# Side-chain changes in a minibinder for a cyanobacterial response regulator

The target is a response regulator transcription factor from Cyanophyceae, possibly a single domain of it.

Target sequence: MPQKLNEIIQVAVVEDDEQTRINLRVNLRAQDGIEVASEATNAQTGLVLLESIDVDVAVIDASLPDMDLAKFIRMARKVQANSYVTHSRILVLLTPEQRSLLTDAVAAGADGFCLKDAPIEQLAEAVRSTYRNGAYEDPHLTSLVESVPTAW

Starting minibinder sequence: SNEEKKELYLRLIDERIELIESGKYSEEEKSQLKNKIFMYLKIAKYYFGLSDESYEFIKNYTESLQ

This is the structural model for those sequences.
């Protein structure tokens, strides 16, 4: 059982689209035990945020206007080079068209991934699981891999 | 290449196993490291062709780590 009175998950959102960023902020703040502490509109300001503000989970839209996603994640790991388990967790939001980014993002250090259009309840669970369990896998992204034809 | 990516993921797994075996981490931290290994295993199997035998061996080994 989560202890929301003793622990509030501090979230940063990195998202360039204004409407999407507002929707993420409003919907996540409505969830018990989640606070959106800060926001960035691009990768460069996102890295400054992660270096200077202590957040528990960074929610990153895979569509960054100024930097490749895997490069952003590698740089985020460098600016937060603390012990393995005390740095911010990284949760990536992907569209189905962006599935090809998943394996490089995870290899770069992403802790979780979720469909960008997931129901709000699932996104909140993704945030909680990424923080508490250290990982989150959207089943729609992993189960779709099993249906891919074998390469000849 | 798929073989290079498989080897990368196996290295990521091995690194986390070494961290767990180091004795430096709490039970909660070790549990989080195990969850990361399970995620890497699924990716290596489903994207990069890790065999069912290797998958099950590594999964079972990871589950048994103290």
């Amino acid at each position: 059982m989560p202890q929301k009175l003793n622990e509030i998950i501090q979230v940063a959102v990195v998202e360039d689209d204004e409407q999407t960023r507002i929707n993420l902020r409003v919907n996540l703040r409505a969830q018990d035990g989640i606070e959106v502490a800060s926001e960035a509109t691009n990768a460069q300001t996102g890295l400054v945020l992660l270096e200077s503000i202590d957040v528990d989970v960074a929610v990153i839209d895979a569509s960054l206007p100024d930097m490749d996603l895997a490069k952003f994640i590698r740089m985020a790991r460098k600016v937060q080079a603390n012990s393995y388990v005390t740095h911010s967790r990284i949760l990536v939001l992907l569209t189905p068209e962006q599935r090809s980014l998943l394996t490089d993002a995870v290899a770069a250090g992403a802790d979780g991934f979720c469909l960008k259009d997931a129901p709000i309840e699932q996104l909140a669970e993704a945030v909680r699981s990424t923080y508490r369990n250290g990982a989150y896998e959207d089943p729609h992204l992993t189960s779709l891999v099993e249906s891919v034809p074998t390469a000849w | 290449s798929n073989e290079e990516k498989k080897e990368l993921y196996l290295r990521l797994i091995d690194e986390r196993i070494e961290l767990i075996e180091s004795g430096k981490y709490s039970e909660e931290e070790k549990s989080q490291l195990k969850n990361k290994i399970f995620m890497y295993l699924k990716i290596a199997k489903y994207y990069f062709g890790l065999s069912d035998e290797s998958y099950e061996f590594i999964k079972n080994y990871t589950e048994s780590l103290q």

Every structure and binding effect described here is a computational prediction, not a measurement.

1. Tyr47Phe is likely neutral for binding the target, relative to the starting design. In the binder's second helix, Tyr47 rests against target Thr103 and Val145. Without the hydroxyl, the ring stays on Thr103 and trades Val145 for Arg99, suggesting that the hydroxyl adds little here. The starting design remains the incumbent.

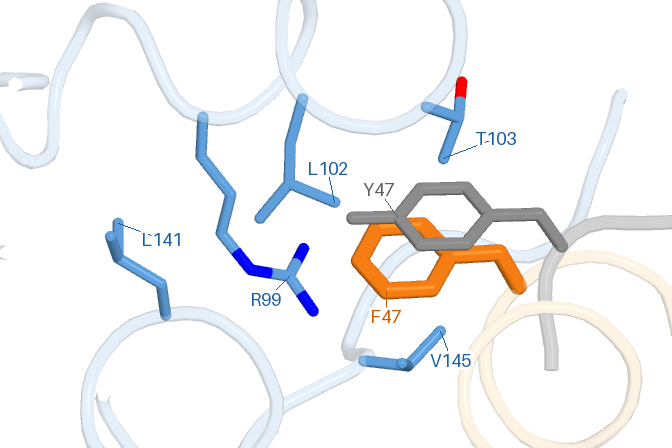
Tyr47Phe, with the old side chain in gray, the new one in orange, and target residues including Arg99, Thr103 and Val145 in blue. Here and below, any dashes link polar atoms that lie close in one sampled model; only those that persist from model to model count as bonds in the text.

2. If Lys45Leu is engineered into this binder, the target is predicted to find it an essentially unchanged partner. Neither side chain at this second-helix position makes steady contact with the target, so the added hydrophobicity has no evident surface to cover. Neighboring Tyr46 picks up target Thr142, but the incumbent stays.

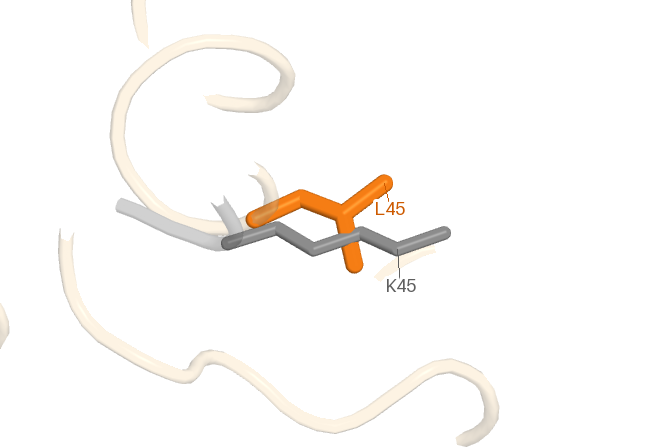
Lys45Leu, with no target residue near enough to be shown.

3. Phe48Leu in the binder is expected to raise affinity for the target. Both residues, late in the second helix, pack against target Thr103. With leucine, binder Lys5 gains a hydrogen bond to Thr103, Tyr9 packs on that same residue, and Ile43 reaches target Phe113, although Tyr9 loses its bond to the target's Ala107 backbone. The smaller side chain may let both helices settle more closely. This variant becomes the incumbent.

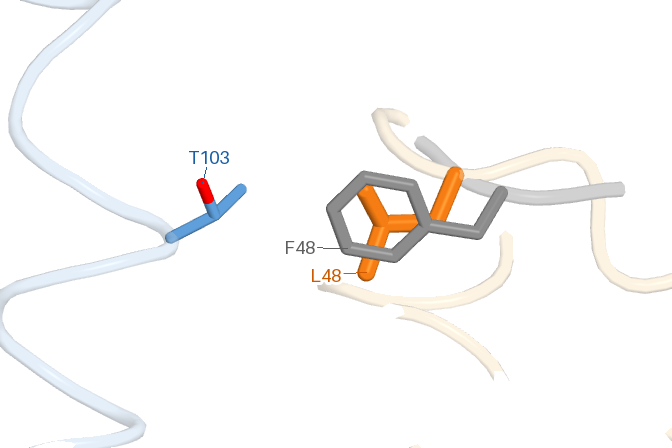
Phe48Leu beside target Thr103.

4. The variant combining Leu12Glu and Tyr46Gly behaves in the model as a binder equivalent to the incumbent. In the first helix, Glu12 gives up leucine's contact with target Ala107. In the second, Gly46 replaces ring packing on target Thr142 and Leu144 with a backbone-to-backbone hydrogen bond to Leu144, while binder Tyr47 gains target Thr142 and Ser143. Losses and gains may cancel, so neither change can be assumed neutral alone. Neither is kept.

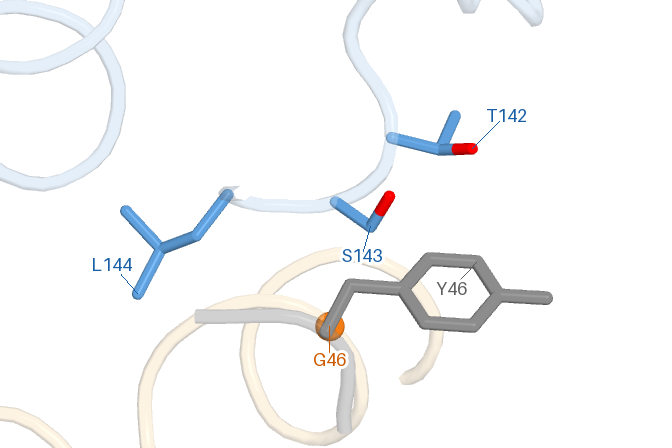
Tyr46Gly with target Thr142, Ser143 and Leu144.

5. In the Lys5His variant, the binder's predicted hold on the target is weaker. Lys5, early in the first helix, forms a salt bridge with target Asp104 and a hydrogen bond to Thr103. Histidine keeps neither and only grazes Asp104. Shorter and mostly uncharged at neutral pH, it probably lacks the reach and charge that suit this acidic spot. Lys5 stays.

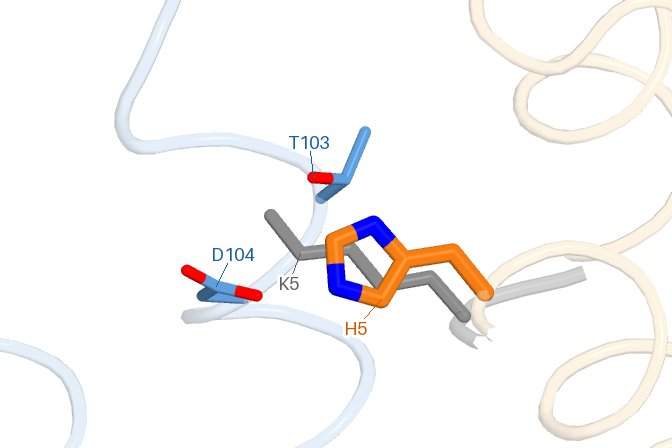
Lys5His near target Thr103 and Asp104.

6. Leu12Met together with Lys42Arg is likely beneficial for binding the target, relative to the incumbent. Met12 preserves the nonpolar contact with target Ala107, while Arg42, in the second helix, keeps the salt bridge to target Glu137 and also packs against it. Elsewhere, new hydrogen bonds join binder Glu15 to target Tyr84 and binder Lys36 to the target's Gly134 backbone. Flexible methionine and arginine's broad charged group may each fit better, but their contributions cannot be separated. Both pass into the new incumbent.

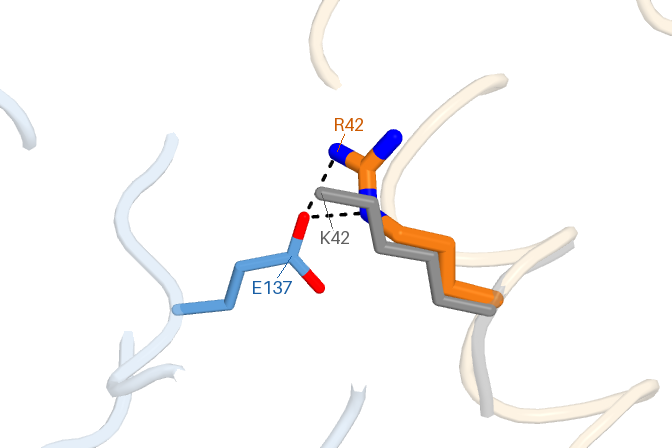
Lys42Arg beside target Glu137.

7. If Leu33Asp is introduced, the target is expected to find the binder about as tight a partner as before. Leu33, in the second helix, lies against Val85 in a target loop, whereas aspartate makes no steady contact. Binder Glu15, Arg16 and Leu19 also lose their contacts with target Tyr84. This loop therefore seems to contribute little, and the incumbent stays.

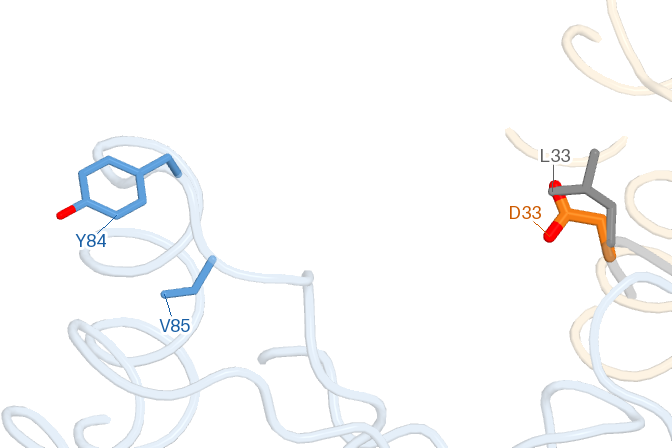
Leu33Asp near target Tyr84 and Val85.

8. Leu8Gln in the binder is expected to leave affinity for the target intact. Both side chains merely brush target Ala107 from the first helix, so making this position polar probably sacrifices little buried surface. The contacts with target Tyr84 disappear again, with no apparent cost. The change is not adopted.

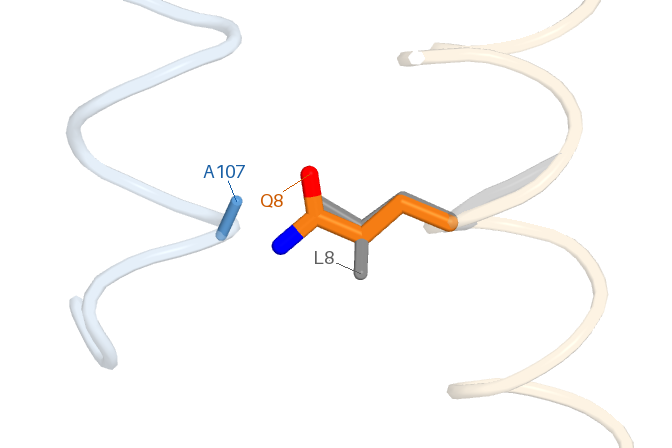
Leu8Gln near target Ala107.

9. The variant carrying Tyr9Phe and Lys36Glu is modelled as a compromised binder. In the first helix, Phe9 still packs on target Thr103 and Val106 and adds Ala107, but cannot make tyrosine's hydrogen bond to the Thr103 backbone. In the second helix, Lys36 bonds to the target's Gly134 backbone and pairs with Asp111, while lying close to the like-charged Arg89. Glu36 exchanges all of this for a salt bridge with Arg89. Either the lost hydroxyl or an acid placed near Asp111 could be responsible, and both changes are dropped.

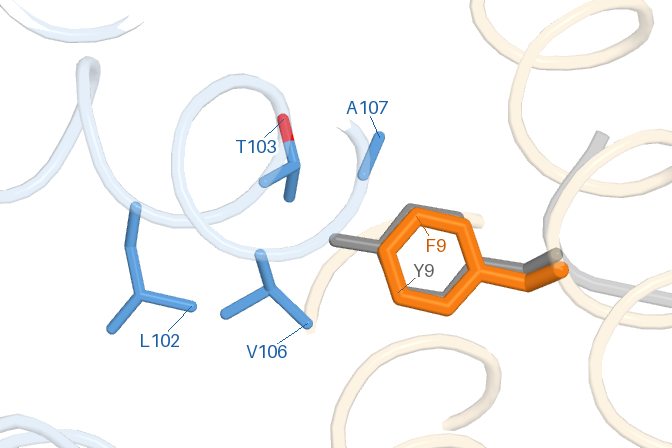
Tyr9Phe with target Leu102, Thr103, Val106 and Ala107.

10. With Glu29Asp and Arg42Phe, the binder's computed hold on the target is far weaker. The shorter Asp29, early in the second helix, no longer reaches target Val85. Phe42 packs on target Glu137 and Thr142, but replaces a salt bridge with an uncharged ring against a carboxylate. Since Leu33Asp loses a Val85 contact harmlessly, the missing charge is the likelier cause, though the pair does not prove it. The incumbent stays.

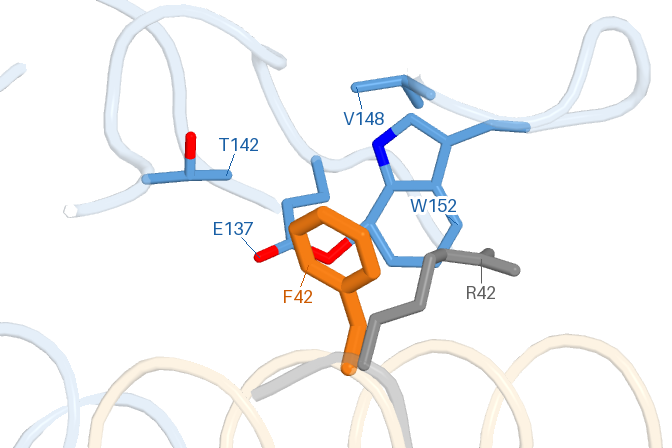
Arg42Phe with target Glu137, Thr142, Val148 and Trp152.

11. Glu28Ser is likely neutral for binding the target, relative to the incumbent. Near the start of the second helix, Glu28 touches Pro2 at the target's N-terminus, and the short serine makes no steady contact. Such a peripheral touch, with no charge pairing, is probably worth little. The change is not carried forward.

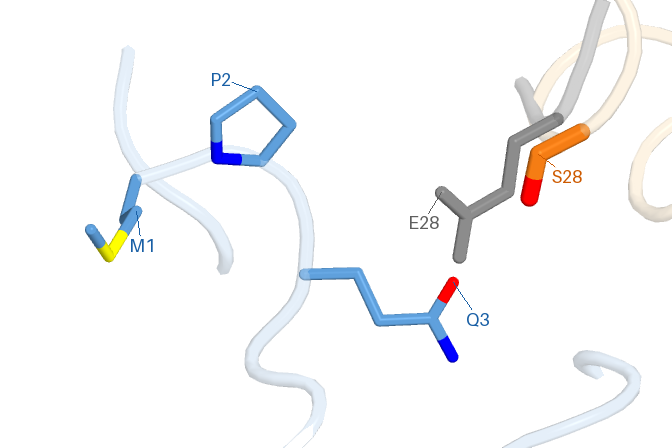
Glu28Ser near target Met1, Pro2 and Gln3.

12. If Glu29Met and Lys36Val are both built into this binder, the target is predicted to find it a looser partner. Met29 fails to keep the contact with target Val85. Val36 only skims target Gly134 and Ala135, giving up lysine's salt bridge to Asp111 and its backbone hydrogen bond. Valine's branched side chain is also less favorable in a helix. Any of these effects could contribute, and neither change is kept.

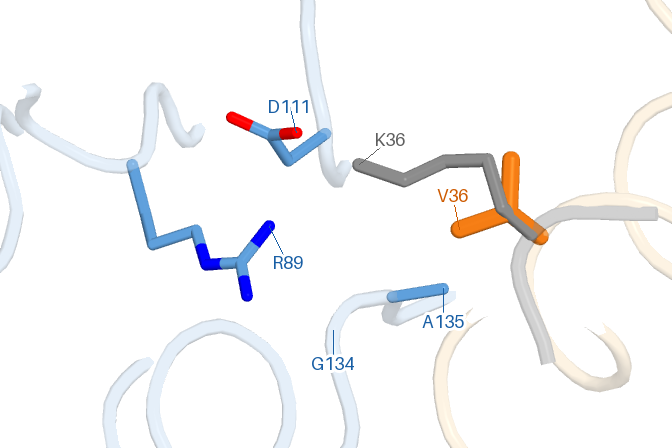
Lys36Val with target Arg89, Asp111, Gly134 and Ala135.

13. Leu33Trp with Leu48His is expected to lower affinity for the target. Despite its size, Trp33 finds no steady contact to replace leucine's with target Val85. His48 still packs on target Thr103, but binder Lys5 loses its hydrogen bond to that residue, even as binder Tyr47 gains one to target Arg99. A polar ring may fit beside Thr103 less well than leucine, although the bulky tryptophan could also be responsible. The incumbent stays.

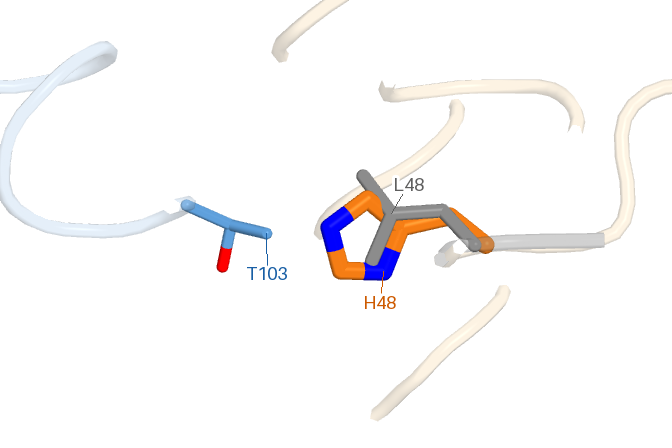
Leu48His beside target Thr103.

14. Variant Lys36Ser behaves, by prediction, as a binder equivalent to the incumbent. Serine makes only glancing contact with target Gly134 and Ala135. It loses the bonds to target Asp111 and Gly134, but also removes a positive charge from beside target Arg89, and these effects may balance. Losing lysine's bonds is thus insufficient to explain variants 9 and 12, where the accompanying changes or the particular properties of glutamate and valine may matter more. Lys36 is retained.

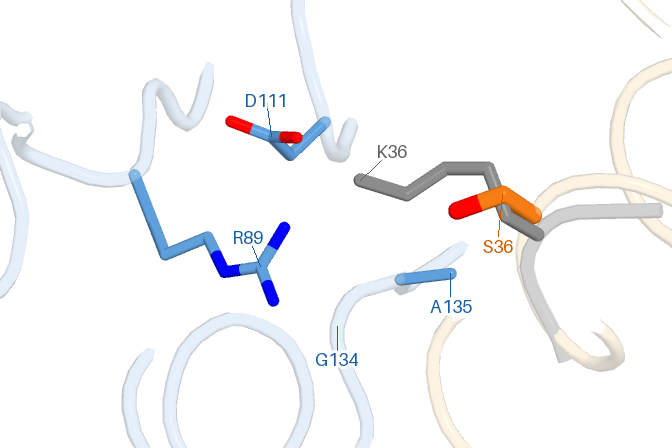
Lys36Ser with target Arg89, Asp111, Gly134 and Ala135.

15. In the Met12Gln variant, the binder's modelled hold on the target is much weaker. Glutamine is similar in size to methionine but polar, and makes no steady contact where methionine packs on target Ala107. Binder Lys36 also loses its bond to the target's Gly134 backbone. A nonpolar side chain appears to suit Ala107, yet Glu12 loses that contact in variant 4 without a net penalty. The accompanying Tyr46Gly or the earlier background may account for the difference, but the contacts do not settle it. Met12 stays.

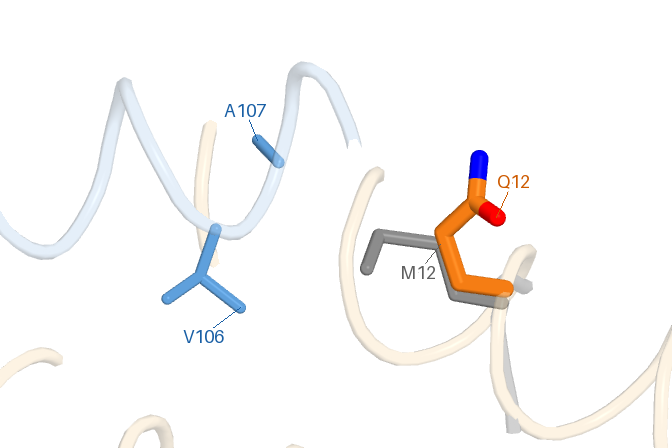
Met12Gln near target Val106 and Ala107.

16. Ile43Val is likely to make little difference to binding, relative to the incumbent. From the second helix, Ile43 packs into a hydrophobic patch formed by target Leu102, Val106 and Phe113. Valine loses Val106 but keeps Leu102 and Phe113, and binder Tyr47 gains a contact with Leu102. The patch seems to tolerate a slightly smaller nonpolar residue. The incumbent is unchanged.

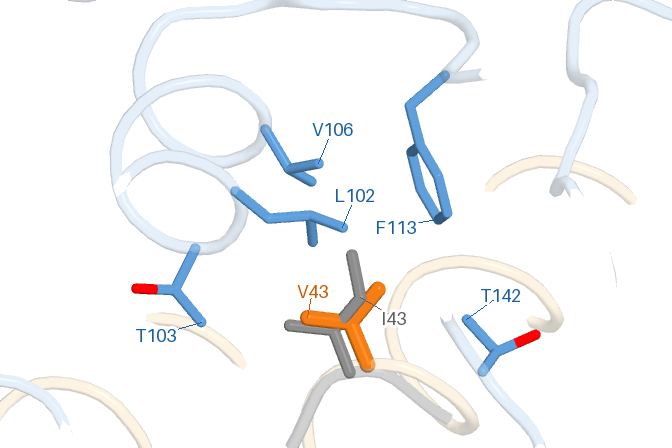
Ile43Val with target residues including Leu102, Val106 and Phe113.

17. If Asn35Gln and Tyr40Phe are engineered into the second helix, the target is expected to find the binder a looser partner. Asn35 forms a hydrogen bond to the backbone of target Asn133, whereas the longer glutamine just brushes Asn133 and Ala135. Phe40 packs on target Val106 as tyrosine does. The lost hydrogen bond is the more visible explanation, although a role for the tyrosine hydroxyl cannot be excluded. Neither change is adopted.

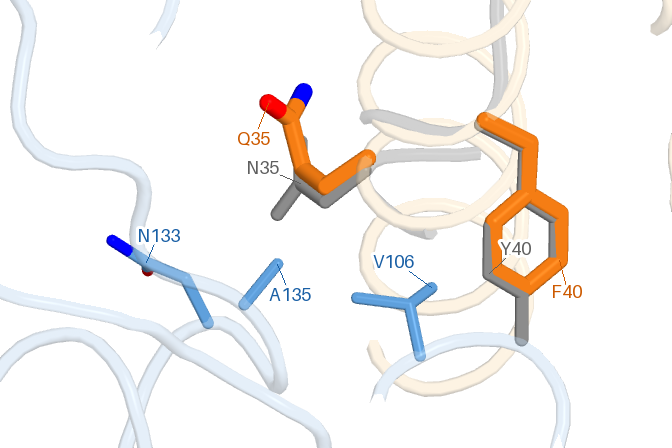
Asn35Gln and Tyr40Phe with target Val106, Asn133 and Ala135.

The best design overall is variant 6, which carries Phe48Leu, Leu12Met and Lys42Arg. It is predicted to bind far better than the starting design, and its interface is modelled with confidence.

Final sequence: SNEEKKELYLRMIDERIELIESGKYSEEEKSQLKNKIFMYLRIAKYYLGLSDESYEFIKNYTESLQ

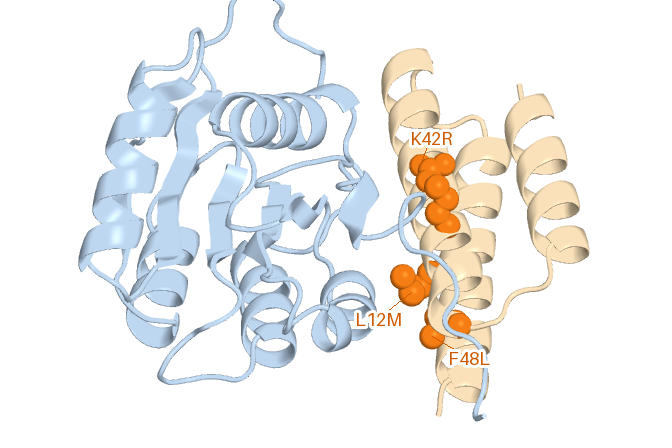
The final complex, with the target in pale blue, the binder in pale orange, and side chains that differ from the start as orange spheres.

For this target, the predictions favor nonpolar cover over the helix bearing Leu102, Thr103, Val106 and Ala107, and over nearby Phe113. On the binder, that means methionine at 12, leucine in preference to phenylalanine at 48, and isoleucine or valine at 43, supported by the rings of Tyr9 and Tyr40. They also favor long, positively charged side chains opposite two target acids: Lys5 for Asp104 and Arg42 for Glu137. Binder Tyr9 and Asn35 bond to the target's backbone and appear worth preserving, although each is changed only as part of a pair.

The clearest changes to avoid are glutamine at binder position 12 and histidine at 5. Removing the positive charge at 42, placing histidine at 48 or altering Glu29 is also suspect, on evidence from paired changes. Binder positions 8, 28 and 45 look permissive, and the predictions tolerate aspartate at 33, serine at 36 and the loss of contacts with target Tyr84.